Biochemist: The target is signal peptidase I from Candidatus Roizmanbacteria, and the binder is a nanobody. Both are numbered sequentially along the chains shown.
Target sequence: MLGFISAFIIASSSMRPSLFKGDVVFTCPTRYVKSGDIITFKRQDTIVTHRALETARTIITKGDANGTPDQVHISKQDVIGKVCFVLPFGRMFHIFFTSA
Starting nanobody: QVQLVESGGGPVEAGGSLRLSCAASGRTFGTPAMAWFRQAPGKEREFLSVLYGPNGATSIADSVKGRFTMSRDPAKITVYLQMNGLKPEDTAVYYCAALGPRTDVRLRDPSDYGDWGQGTQVTVSS

Co-folded model of the target and the binder:
């Protein structure tokens, strides 16, 4: 159960334009996080989905829509998984109801 | 949906130990986190411990740190709460919960957990 594929509904706009609120992401287990991977991870007491920028002993992450990297770095133990599949329900909703 | 069944509760004398089990079944996709909460009569549910991620990392509430330990079996189908040095104030219904399928959820907030077990009673006598 834990450490297998998990699904998450994206609840914020911090990964636009890559992910929209309401998109469903599926995370796959990964032994290695590479720069550029989108990962879901624990940050303090919150579950977050952001892009990995640098991957060493700690991982530096950033929301694609944010101006700066996340200030709190995470460890490999905090990673829940790498986004490996997306159902773009949020993007589809955005297309139907807006044109920005 | 994940179905959760707790077991291992019961009466125990102060200073004693119990191991609670939570068997998960149902959906083939796993939950990203499993947690233990407890609720004493007349009180709000209290976060105890959460196990998350592929390596089984844990976080535990300060109130039980050093006495309670969360773990999982090697097959990752059952999680456990080992409770040592039990005190009368540990008397409560203990619940297993699985995190809901959203990002930006709070791991210590019971309202963010989507699936709950029925609970198992732990009664610590002096």
């Amino acid at each position: 159960m834990l450490g297998f594929i998990s699904a998450f509904i994206i609840a914020s706009s911090s990964m636009r334009p890559s992910l929209f609120k309401g998109d469903v992401v599926f995370t796959c287990p990964t032994r290695y996080v590479k720069s550029g991977d989108i990962i879901t991870f624990k940050r303090q007491d919150t579950i977050v989905t952001h892009r990995a920028l640098e991957t060493a002993r700690t991982i530096i992450t950033k929301g694609d829509a944010n101006g700066t990297p996340d200030q709190v770095h995470i460890s490999k133990q905090d990673v829940i998984g790498k986004v490996c599949f997306v159902l773009p329900f949020g993007r589809m909703f955005h297309i139907f109801f807006t044109s920005a | 949906q994940v179905q959760l069944v707790e077991s291992g509760g019961g009466p125990v004398e102060a200073g004693g130990s119990l191991r609670l089990s939570c068997a998960a079944s149902g959906r083939t996709f796993g939950t990203p986190a499993m947690a233990w909460f407890r609720q004493a009569p007349g009180k709000e549910r209290e976060f105890l411990s959460v196990l998350y991620g592929p390596n089984g990392a844990t976080s535990i509430a300060d109130s039980v740190k050093g006495r309670f330990t969360m773990s999982r079996d090697p097959a990752k189908i059952t999680v456990y709460l080992q409770m040592n040095g039990l005190k009368p104030e540990d008397t409560a219904v203990y619940y297993c919960a699985a995190l809901g399928p959203r990002t930006d959820v709070r791991l210590r907030d019971p309202s963010d957990y989507g699936d709950w077990g029925q609970g198992t009673q732990v009664t610590v006598s002096s």
Every structure and every binding outcome discussed here is computational, predicted in silico from how a model rates the interface; nothing was measured in a laboratory. The first mutant carries three changes: Leu51→Val and Pro54→His in CDR2, and Arg102→Thr in CDR3. How does it fare?

Structural biologist: It ranks worse than the starting design, which stays as the template. The changes trim a greasy side chain, swap a rigid ring for a polar aromatic one, and remove a positive charge. Neither design is placed on the target with any confidence, so there are no contacts to explain the result, and the three effects can't be separated.

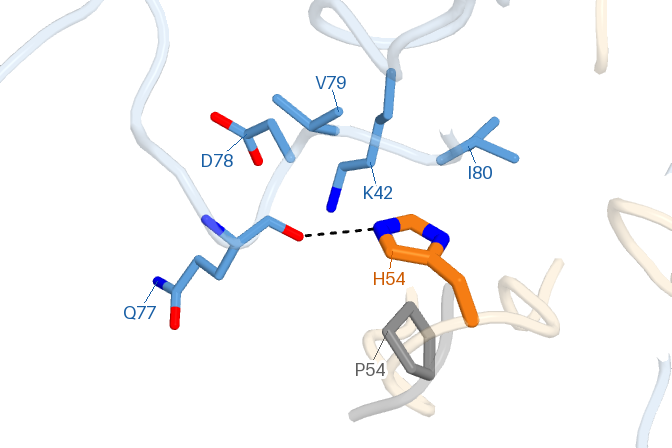
Pro54→His, with the old side chain in gray, the new one in orange and target residues Lys42, Gln77, Asp78, Val79 and Ile80 in blue; the old binder is laid onto the new pose. These views use one predicted model apiece and draw its polar contacts as dashes; the description keeps to bonds found in a majority of the models.

Biochemist: Next is a single change in CDR2, Tyr52→Phe. It removes one hydroxyl and keeps the aromatic ring.

Structural biologist: This mutant is less likely to bind, by the model, so the template is still the starting design. The change makes position 52 less polar at nearly the same size. With no dependable pose before or after, what the hydroxyl was doing can't be said.

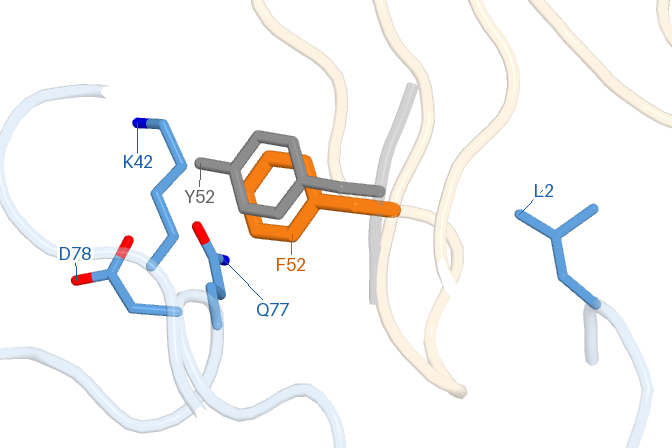
Tyr52→Phe, with target residues Leu2, Lys42, Gln77 and Asp78.

Biochemist: What about two arginines at once, Gly30→Arg in CDR1 and Tyr52→Arg in CDR2?

Structural biologist: Predicted binding is reduced, and the template doesn't change. The pair adds two long, positively charged side chains, one where there was no side chain at all and one in place of an aromatic ring. Again the model settles on no reliable pose, so the contacts can't tell us which arginine matters more.

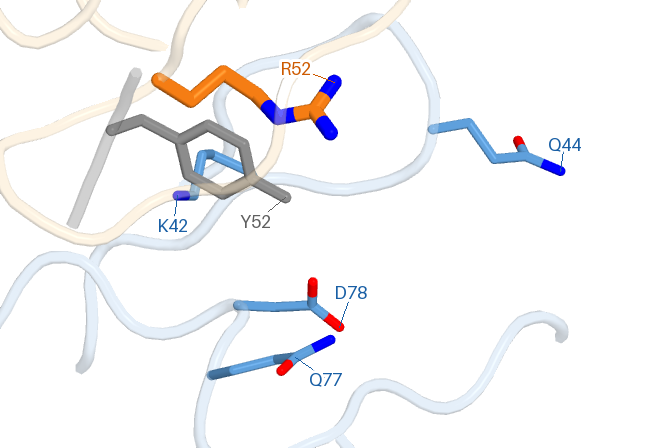
Tyr52→Arg, with target residues Lys42, Gln44, Gln77 and Asp78.

Biochemist: Now CDR3. Thr103→Asp replaces a small, neutral, polar residue with a small, negatively charged one.

Structural biologist: The change is computed to be favorable, and the mutant becomes the template. Thr103 had no trustworthy contacts to compare. Asp103 now sits against the target's Phe8 and Ile10 and pairs backbone to backbone with Ile9. Its side chain also hydrogen-bonds to the backbone of Ala11 and to Thr49. A likely reason is that a short, polar side chain can satisfy hydrogen-bonding groups on the target here.

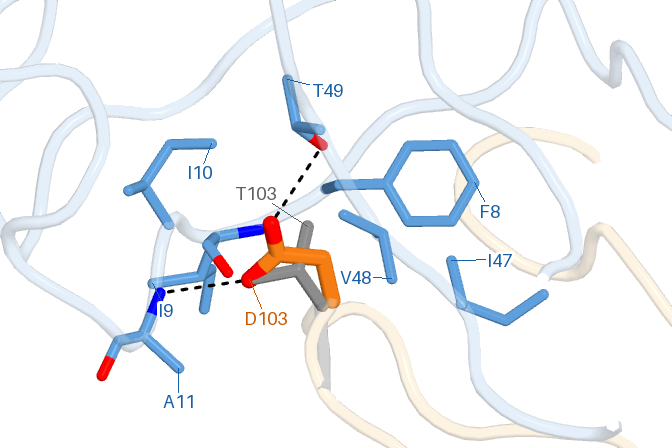
Thr103→Asp, with target residues Phe8, Ile9, Ile10, Ala11, Ile47, Val48 and Thr49.

Biochemist: On that template, two changes come together: Ser59→Leu in CDR2 and Asp104→Glu in CDR3. The second keeps the charge and lengthens the side chain.

Structural biologist: The mutant ranks better and is carried forward. Ser59 had only grazed the target's Asp45, while Leu59 lies against Lys42. Asp104 had a backbone-to-backbone hydrogen bond with Ile47; Glu104 keeps it and also reaches Ala11 and Ser12. The extra length probably allows that added contact, but the pair was tried together, so neither change can claim the gain.

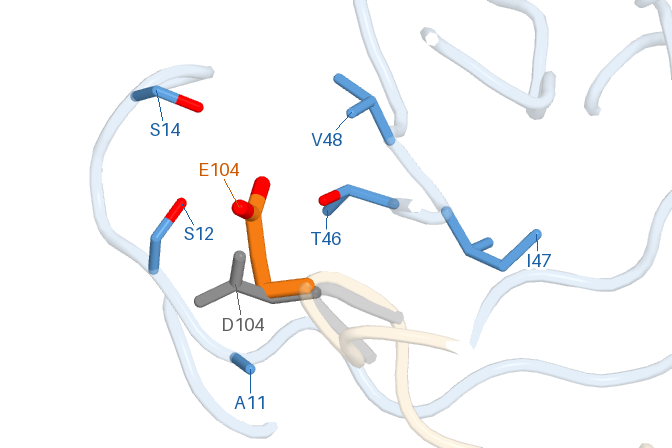
Asp104→Glu, with target residues Ala11, Ser12, Ser14, Thr46, Ile47 and Val48.

Biochemist: Then Glu104→Leu, alone. The side chain stays mid-sized but loses its charge and polarity.

Structural biologist: It ranks far worse, and the template keeps Glu104. That residue had been touching the target's Ala11 and Ser12 and pairing through its backbone with Ile47. With Leu104 the model no longer finds a dependable pose. Since this is a single change, the loss belongs to it. Presumably a greasy side chain is a poor substitute for an acidic one beside polar Ser12.

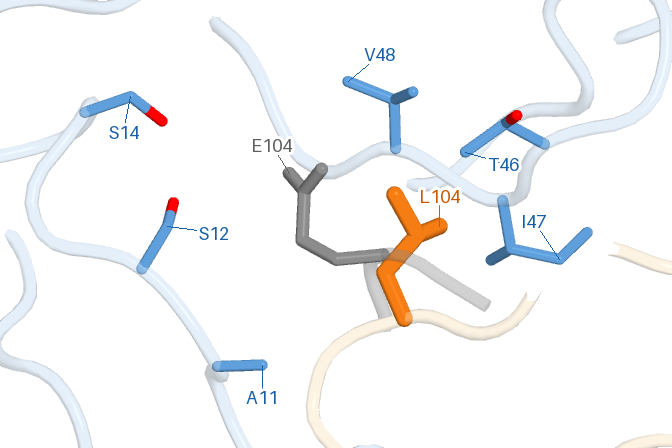
Glu104→Leu, laid onto the earlier design's pose, with target residues Ala11, Ser12, Ser14, Thr46, Ile47 and Val48.

Biochemist: The next mutant has three changes: Thr31→Ile in CDR1, and Tyr52→Phe and Ala57→Arg in CDR2.

Structural biologist: By the model it is more likely to bind, and all three changes enter the template. Ile31 rests on the target's Leu2, where Thr31 only brushed Ser6. Phe52 keeps Tyr52's contact with Lys42 and adds Ile47 and Ile80. Arg57 lies along Gln77, where Ala57 had no lasting contact. Elsewhere, Gly30 gains a backbone pairing with Ala7, while Glu104 and Val105 lose some contacts. More greasy surface against the target's nonpolar residues may help, but the trio can't be split. Tyr52→Phe ranked worse on the starting design, so its value may depend on its surroundings.

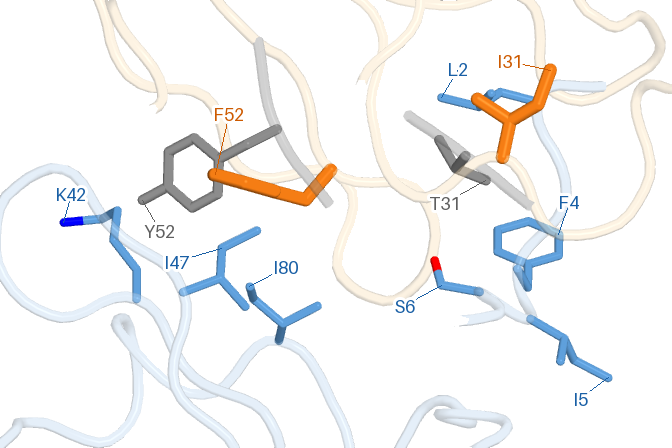
Tyr52→Phe and Thr31→Ile, with target residues Leu2, Phe4, Ile5, Ser6, Lys42, Ile47 and Ile80.

Biochemist: Two leucines follow: Phe29→Leu in CDR1 and Gly53→Leu in CDR2.

Structural biologist: Together they are computed to be strongly unfavorable, so the template stands. Phe29 had been in contact with the target's Phe26, and Leu29 keeps no lasting contact. Leu53 does gain a hold on Phe4, where Gly53 only skimmed the surface. Yet Ile31 and Met34 both lose Leu2, and Pro54 loses Ser6. Perhaps the bulk at 53 disturbs its neighbors, though losing the aromatic ring at 29 could matter as much.

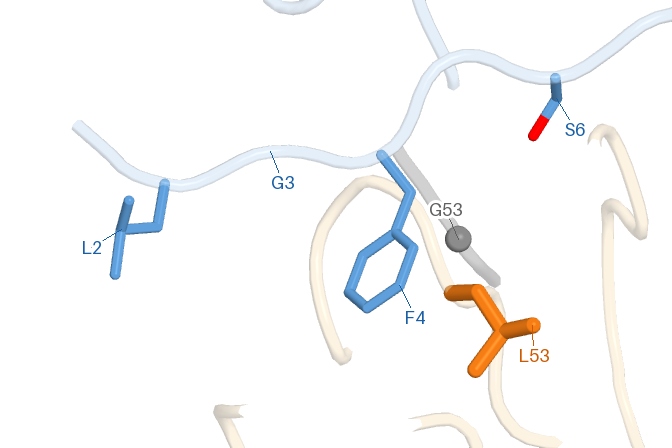
Gly53→Leu, with target residues Leu2, Gly3, Phe4 and Ser6.

Biochemist: Gly100→Arg, in CDR3, puts a long, charged side chain where there was none.

Structural biologist: Predicted binding is improved, and Arg100 joins the template. Oddly, neither Gly100 nor Arg100 has a steady contact with the target. The differences lie elsewhere: Asp103 and Val105 now touch the target's Ile47 and Glu104 touches Ala11, while the binder's Ile31 and Ile77 let go of the target's first residues. The contacts don't show how the arginine would bring this about.

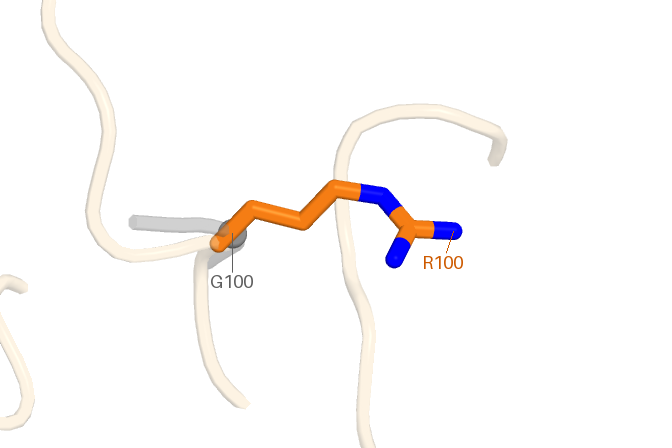
Gly100→Arg, with no target residue close enough to be drawn.

Biochemist: Two more in CDR3: Pro101→Leu, and Glu104→Arg, which reverses a charge.

Structural biologist: The mutant ranks far worse and is set aside. In the template, Pro101 pairs backbone to backbone with the target's Ile9. Glu104 touches Ala11, hydrogen-bonds to Ser12 and pairs with Ile47 through its backbone. None of this survives in a pose the model trusts. Swapping the acid for a base is a plausible cause, but Pro101→Leu came with it, so the two can't be told apart.

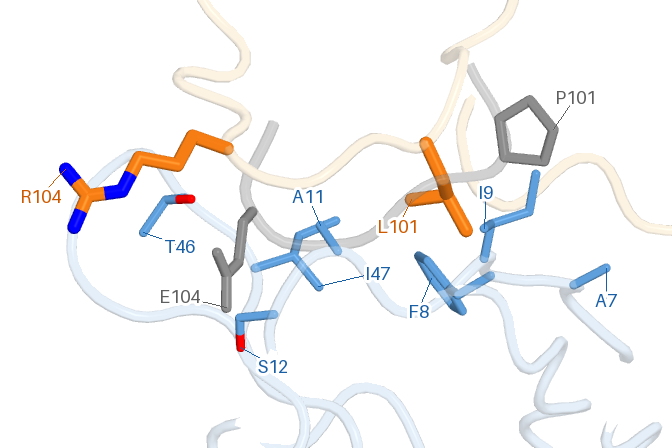
Glu104→Arg and Pro101→Leu, laid onto the earlier design's pose, with target residues Ala7, Phe8, Ile9, Ala11, Ser12, Thr46 and Ile47.

Biochemist: Back to CDR2, with Arg57→Leu alone.

Structural biologist: Predicted binding is much reduced, and Arg57 stays. Arg57 lies along the target's Gln77. Leu57 merely skims Gln77 and its surroundings, and the whole pose shifts: Phe52 loses the target's Lys42 and Arg102 loses Ala11. The likeliest reading is that the shorter, uncharged side chain can't replace arginine's long reach over polar Gln77.

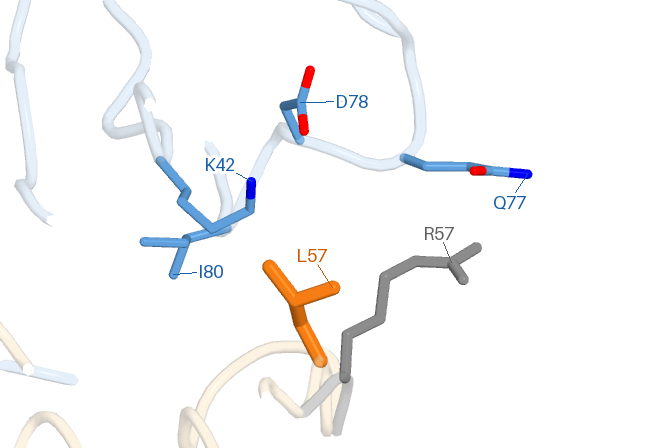
Arg57→Leu, with target residues Lys42, Gln77, Asp78 and Ile80.

Biochemist: Arg102→Lys and Asp103→Arg come next, side by side in CDR3. One keeps its charge; the other reverses it.

Structural biologist: This mutant is far less likely to bind, by the model, and the template is unchanged. Arg102 had rested on the target's Ala11. Asp103 had paired with Ile9, touched Ile10 and Ile47, and hydrogen-bonded through its side chain to Thr49 and the backbone of Ala11. The mutant has no reliable pose. A large, positive side chain at 103 probably can't take the place of a small acid, but Arg102→Lys may contribute.

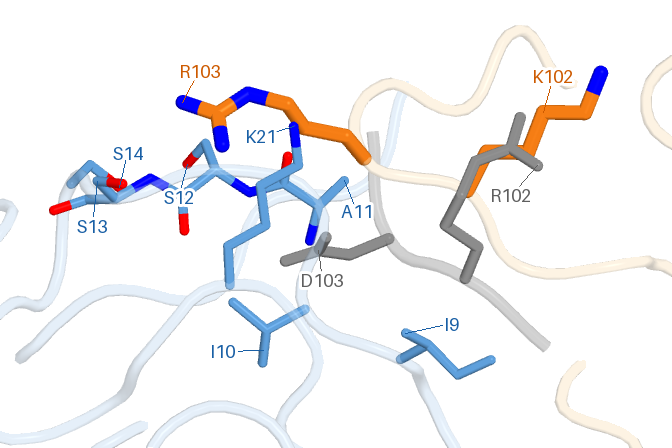
Asp103→Arg and Arg102→Lys, laid onto the earlier design's pose, with target residues Ile9, Ile10, Ala11, Ser12, Ser13, Ser14 and Lys21.

Biochemist: Pro54→Leu in CDR2 is paired with Leu99→Tyr at the start of CDR3. What happens?

Structural biologist: The pair ranks far worse, and neither change is kept. Pro54 sits among the target's Phe4, Ser6, Thr27 and Ile80, whereas Leu99 just grazes Ile47. With both replaced, the model offers no pose worth reading. Leucine is as greasy as proline but more flexible, which may matter at 54. Still, the larger, more polar tyrosine at 99 could be equally to blame.

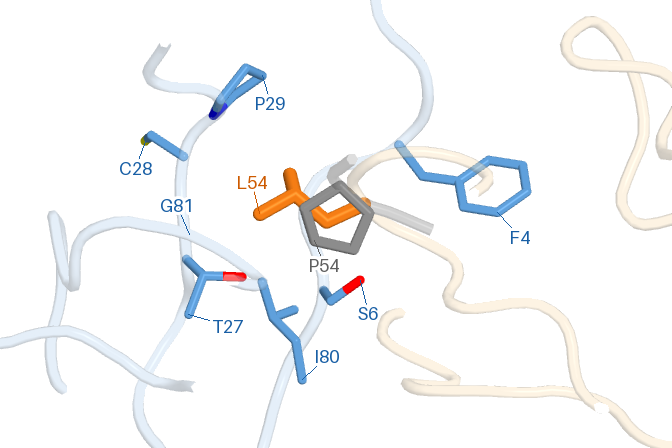
Pro54→Leu, with target residues Phe4, Ser6, Thr27, Cys28, Pro29, Ile80 and Gly81.

Biochemist: Leu99→Ile, by itself, moves a branch and keeps the size.

Structural biologist: The mutant ranks worse, so Leu99 remains. Both side chains only graze the target's Ile47. Around them, the binder's Pro32 gains Ser6, Ile77 gains Met1, and Arg72 gains a side-chain hydrogen bond to the backbone of Leu2, while Arg102 loses Ala11. That tally wouldn't foretell a loss, so the contacts leave this result unexplained.

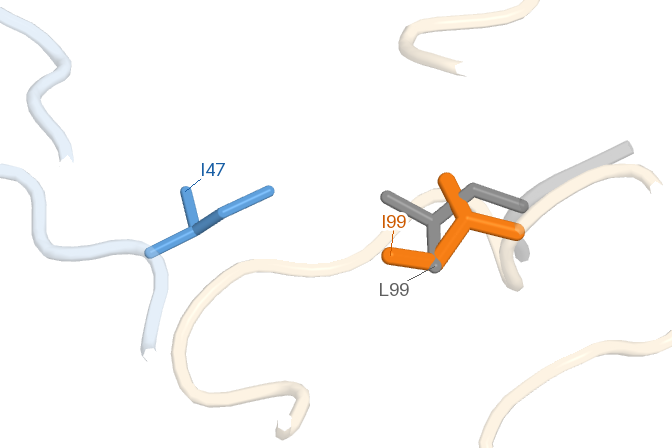
Leu99→Ile, with target residue Ile47.

Biochemist: Asp103→Thr returns position 103 to its original residue, now in the current template.

Structural biologist: Predicted binding is essentially unchanged, and the template keeps Asp103. Thr103 still pairs with the target's Ile9 through its backbone, and its side chain still hydrogen-bonds to the backbone of Ala11, and now to that of Ile9 too. It touches Phe8 but gives up Thr49, Ile10 and Ile47. Both residues are small and can hydrogen-bond, which probably explains the tie. The advantage aspartate showed in the starting design doesn't reappear here.

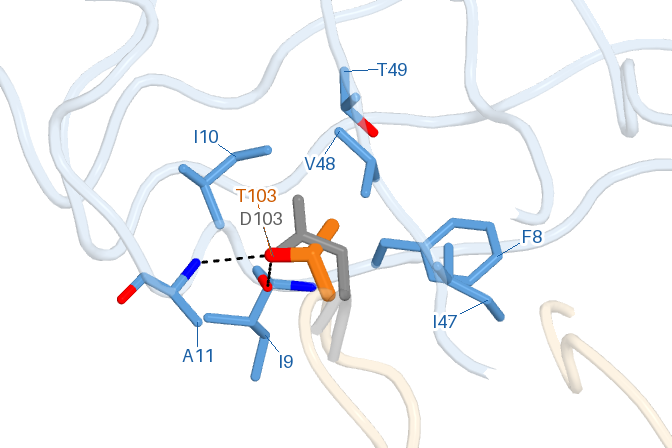
Asp103→Thr, with target residues Phe8, Ile9, Ile10, Ala11, Ile47, Val48 and Thr49.

Biochemist: Position 57 again, this time Arg57→Asp, a reversal of charge on a shorter side chain.

Structural biologist: It is computed to be highly unfavorable, and the template holds. Asp57 barely meets the target's Gln77, which Arg57 covers well. Nearby, Phe52 loses Ile47, Pro54 trades Ser6 for Pro29, and Asn55 loses its side-chain hydrogen bond to the backbone of Val79. Leu59 and Arg102 pick up contacts that don't make up for this. As with leucine, the short replacement seems unable to cover Gln77.

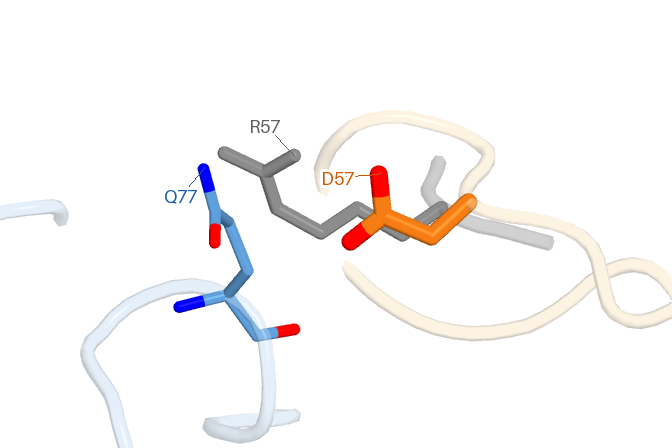
Arg57→Asp, with target residue Gln77.

Biochemist: Three changes now: Pro54→Trp in CDR2, with Glu104→Asp and Val105→Gly in CDR3.

Structural biologist: The mutant ranks far worse, and the template carries on without them. Trp54 keeps only Ile80 of the four target residues that Pro54 touches. Asp104 still meets Ala11 but loses the hydrogen bond to Ser12 and the backbone pairing with Ile47. Gly105 pairs with Ile47 through its backbone but loses Val105's side-chain packing there and its backbone bond to Thr46. Phe52 and Asn55 lose contacts too. A bulky ring at 54, a shortened acid and a missing side chain could each do harm; the trio can't rank them.

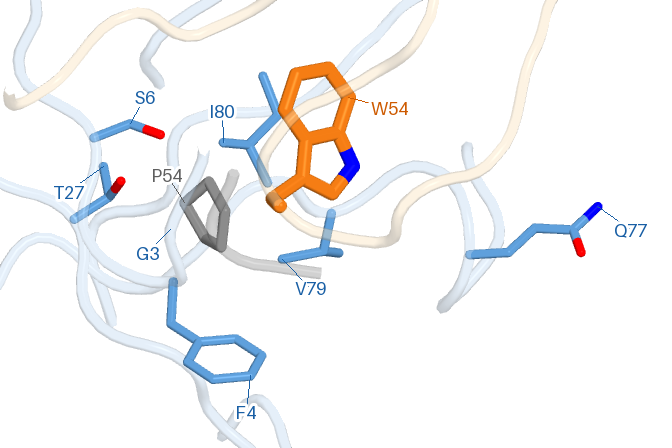
Pro54→Trp, with target residues Gly3, Phe4, Ser6, Thr27, Gln77, Val79 and Ile80.

Biochemist: A single change in CDR1: Ile31→Val, one carbon shorter.

Structural biologist: The two rank about the same, and the template keeps Ile31. In the template, Ile31 makes a backbone hydrogen bond to the target's Ser6. Val31 isn't credited with that bond but rests on Leu2 instead. The side chains are alike in shape and greasiness, which fits such a small effect.

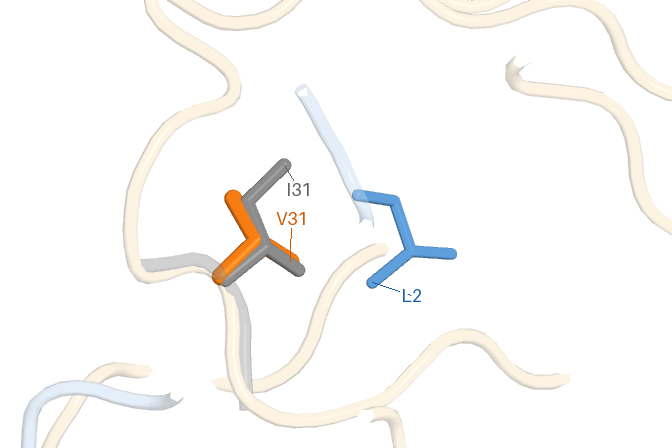
Ile31→Val, with target residue Leu2.

Biochemist: And a mutant with one change in each loop: Ile31→Thr, Gly53→Asn and Glu104→His?

Structural biologist: Predicted binding is greatly reduced, so the template stays as it is. Yet many contacts persist. Thr31 keeps the backbone bond to the target's Ser6, Asn53 skims the surface much as Gly53 does, and His104 retains Glu104's hydrogen bonds to Ser12 and Ile47. The losses are at neighbors: Phe52 leaves Ile47, Pro54 leaves Phe4, and Arg102 swaps Ala11 for Ile9. Losing the acid's negative charge at 104 may count, but the contacts alone don't account for so large a drop.

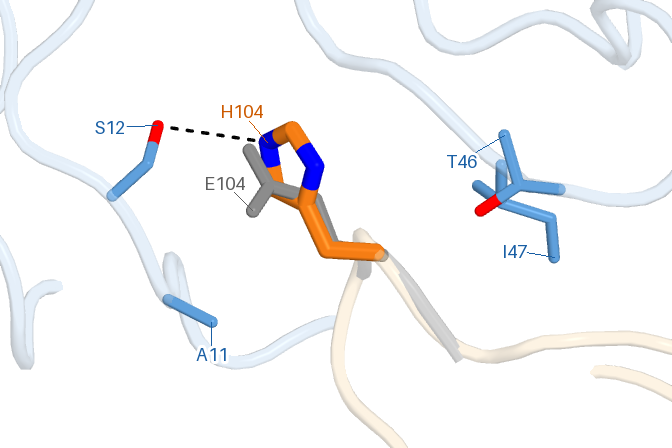
Glu104→His, with target residues Ala11, Ser12, Thr46 and Ile47.

Biochemist: So which design stands at the end?

Structural biologist: The template that gained Gly100→Arg is the best of all, and it ranks far better than the start. It carries seven changes: Thr31→Ile, Tyr52→Phe, Ala57→Arg, Ser59→Leu, Gly100→Arg, Thr103→Asp and Asp104→Glu. Unlike the starting design, it has a confidently predicted interface.
Final nanobody: QVQLVESGGGPVEAGGSLRLSCAASGRTFGIPAMAWFRQAPGKEREFLSVLFGPNGRTLIADSVKGRFTMSRDPAKITVYLQMNGLKPEDTAVYYCAALRPRDEVRLRDPSDYGDWGQGTQVTVSS

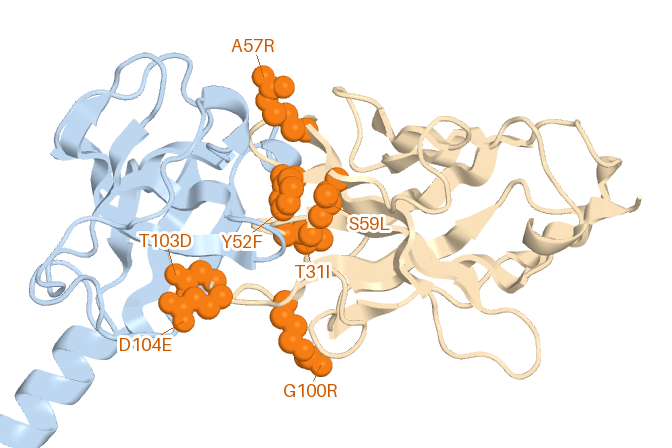
The whole final complex, with the target in pale blue, the nanobody in pale orange and the side chains that differ from the start as orange spheres.

Biochemist: What, then, does this target want from a binder?

Structural biologist: The predictions favor a CDR3 that runs along the target's Ile9 to Ser12 and Thr46 to Ile47, much of it through backbone hydrogen bonds. Position 103 needs a small side chain that can hydrogen-bond; aspartate and threonine tie in the final setting, while arginine appears only in a losing pair. Position 104 favors glutamate. Leucine alone is far worse there, and arginine, histidine and aspartate all sit in losing combinations.

Biochemist: And CDR2?

Structural biologist: Arginine at 57, over Gln77, has the clearest support: leucine and aspartate each fail badly on their own. Proline at 54 fits among Phe4, Ser6, Thr27 and Ile80. Histidine, leucine and tryptophan all rank worse there, though always alongside other changes. Phenylalanine at 52 suits Lys42, Ile47 and Ile80 in the final design, but not in the starting one. Position 53 is best left as glycine, on the shared evidence of two losing combinations.

Biochemist: What of CDR1 and the rest?

Structural biologist: Position 31 accepts isoleucine or valine equally. Phenylalanine at 29 meets Ile5 and Phe26, and its one replacement, leucine, lost in company. Leu99 is worth keeping and Arg100 worth having, though the contacts explain neither. Leu107, packed around Lys42 and Asp45 to Ile47, and Arg108, in a salt bridge with Asp45, were never varied, so their importance is only inferred. Above all, the predictions warn against removing the acid at 104, replacing the arginine at 57 with something shorter, or judging a change apart from the design around it.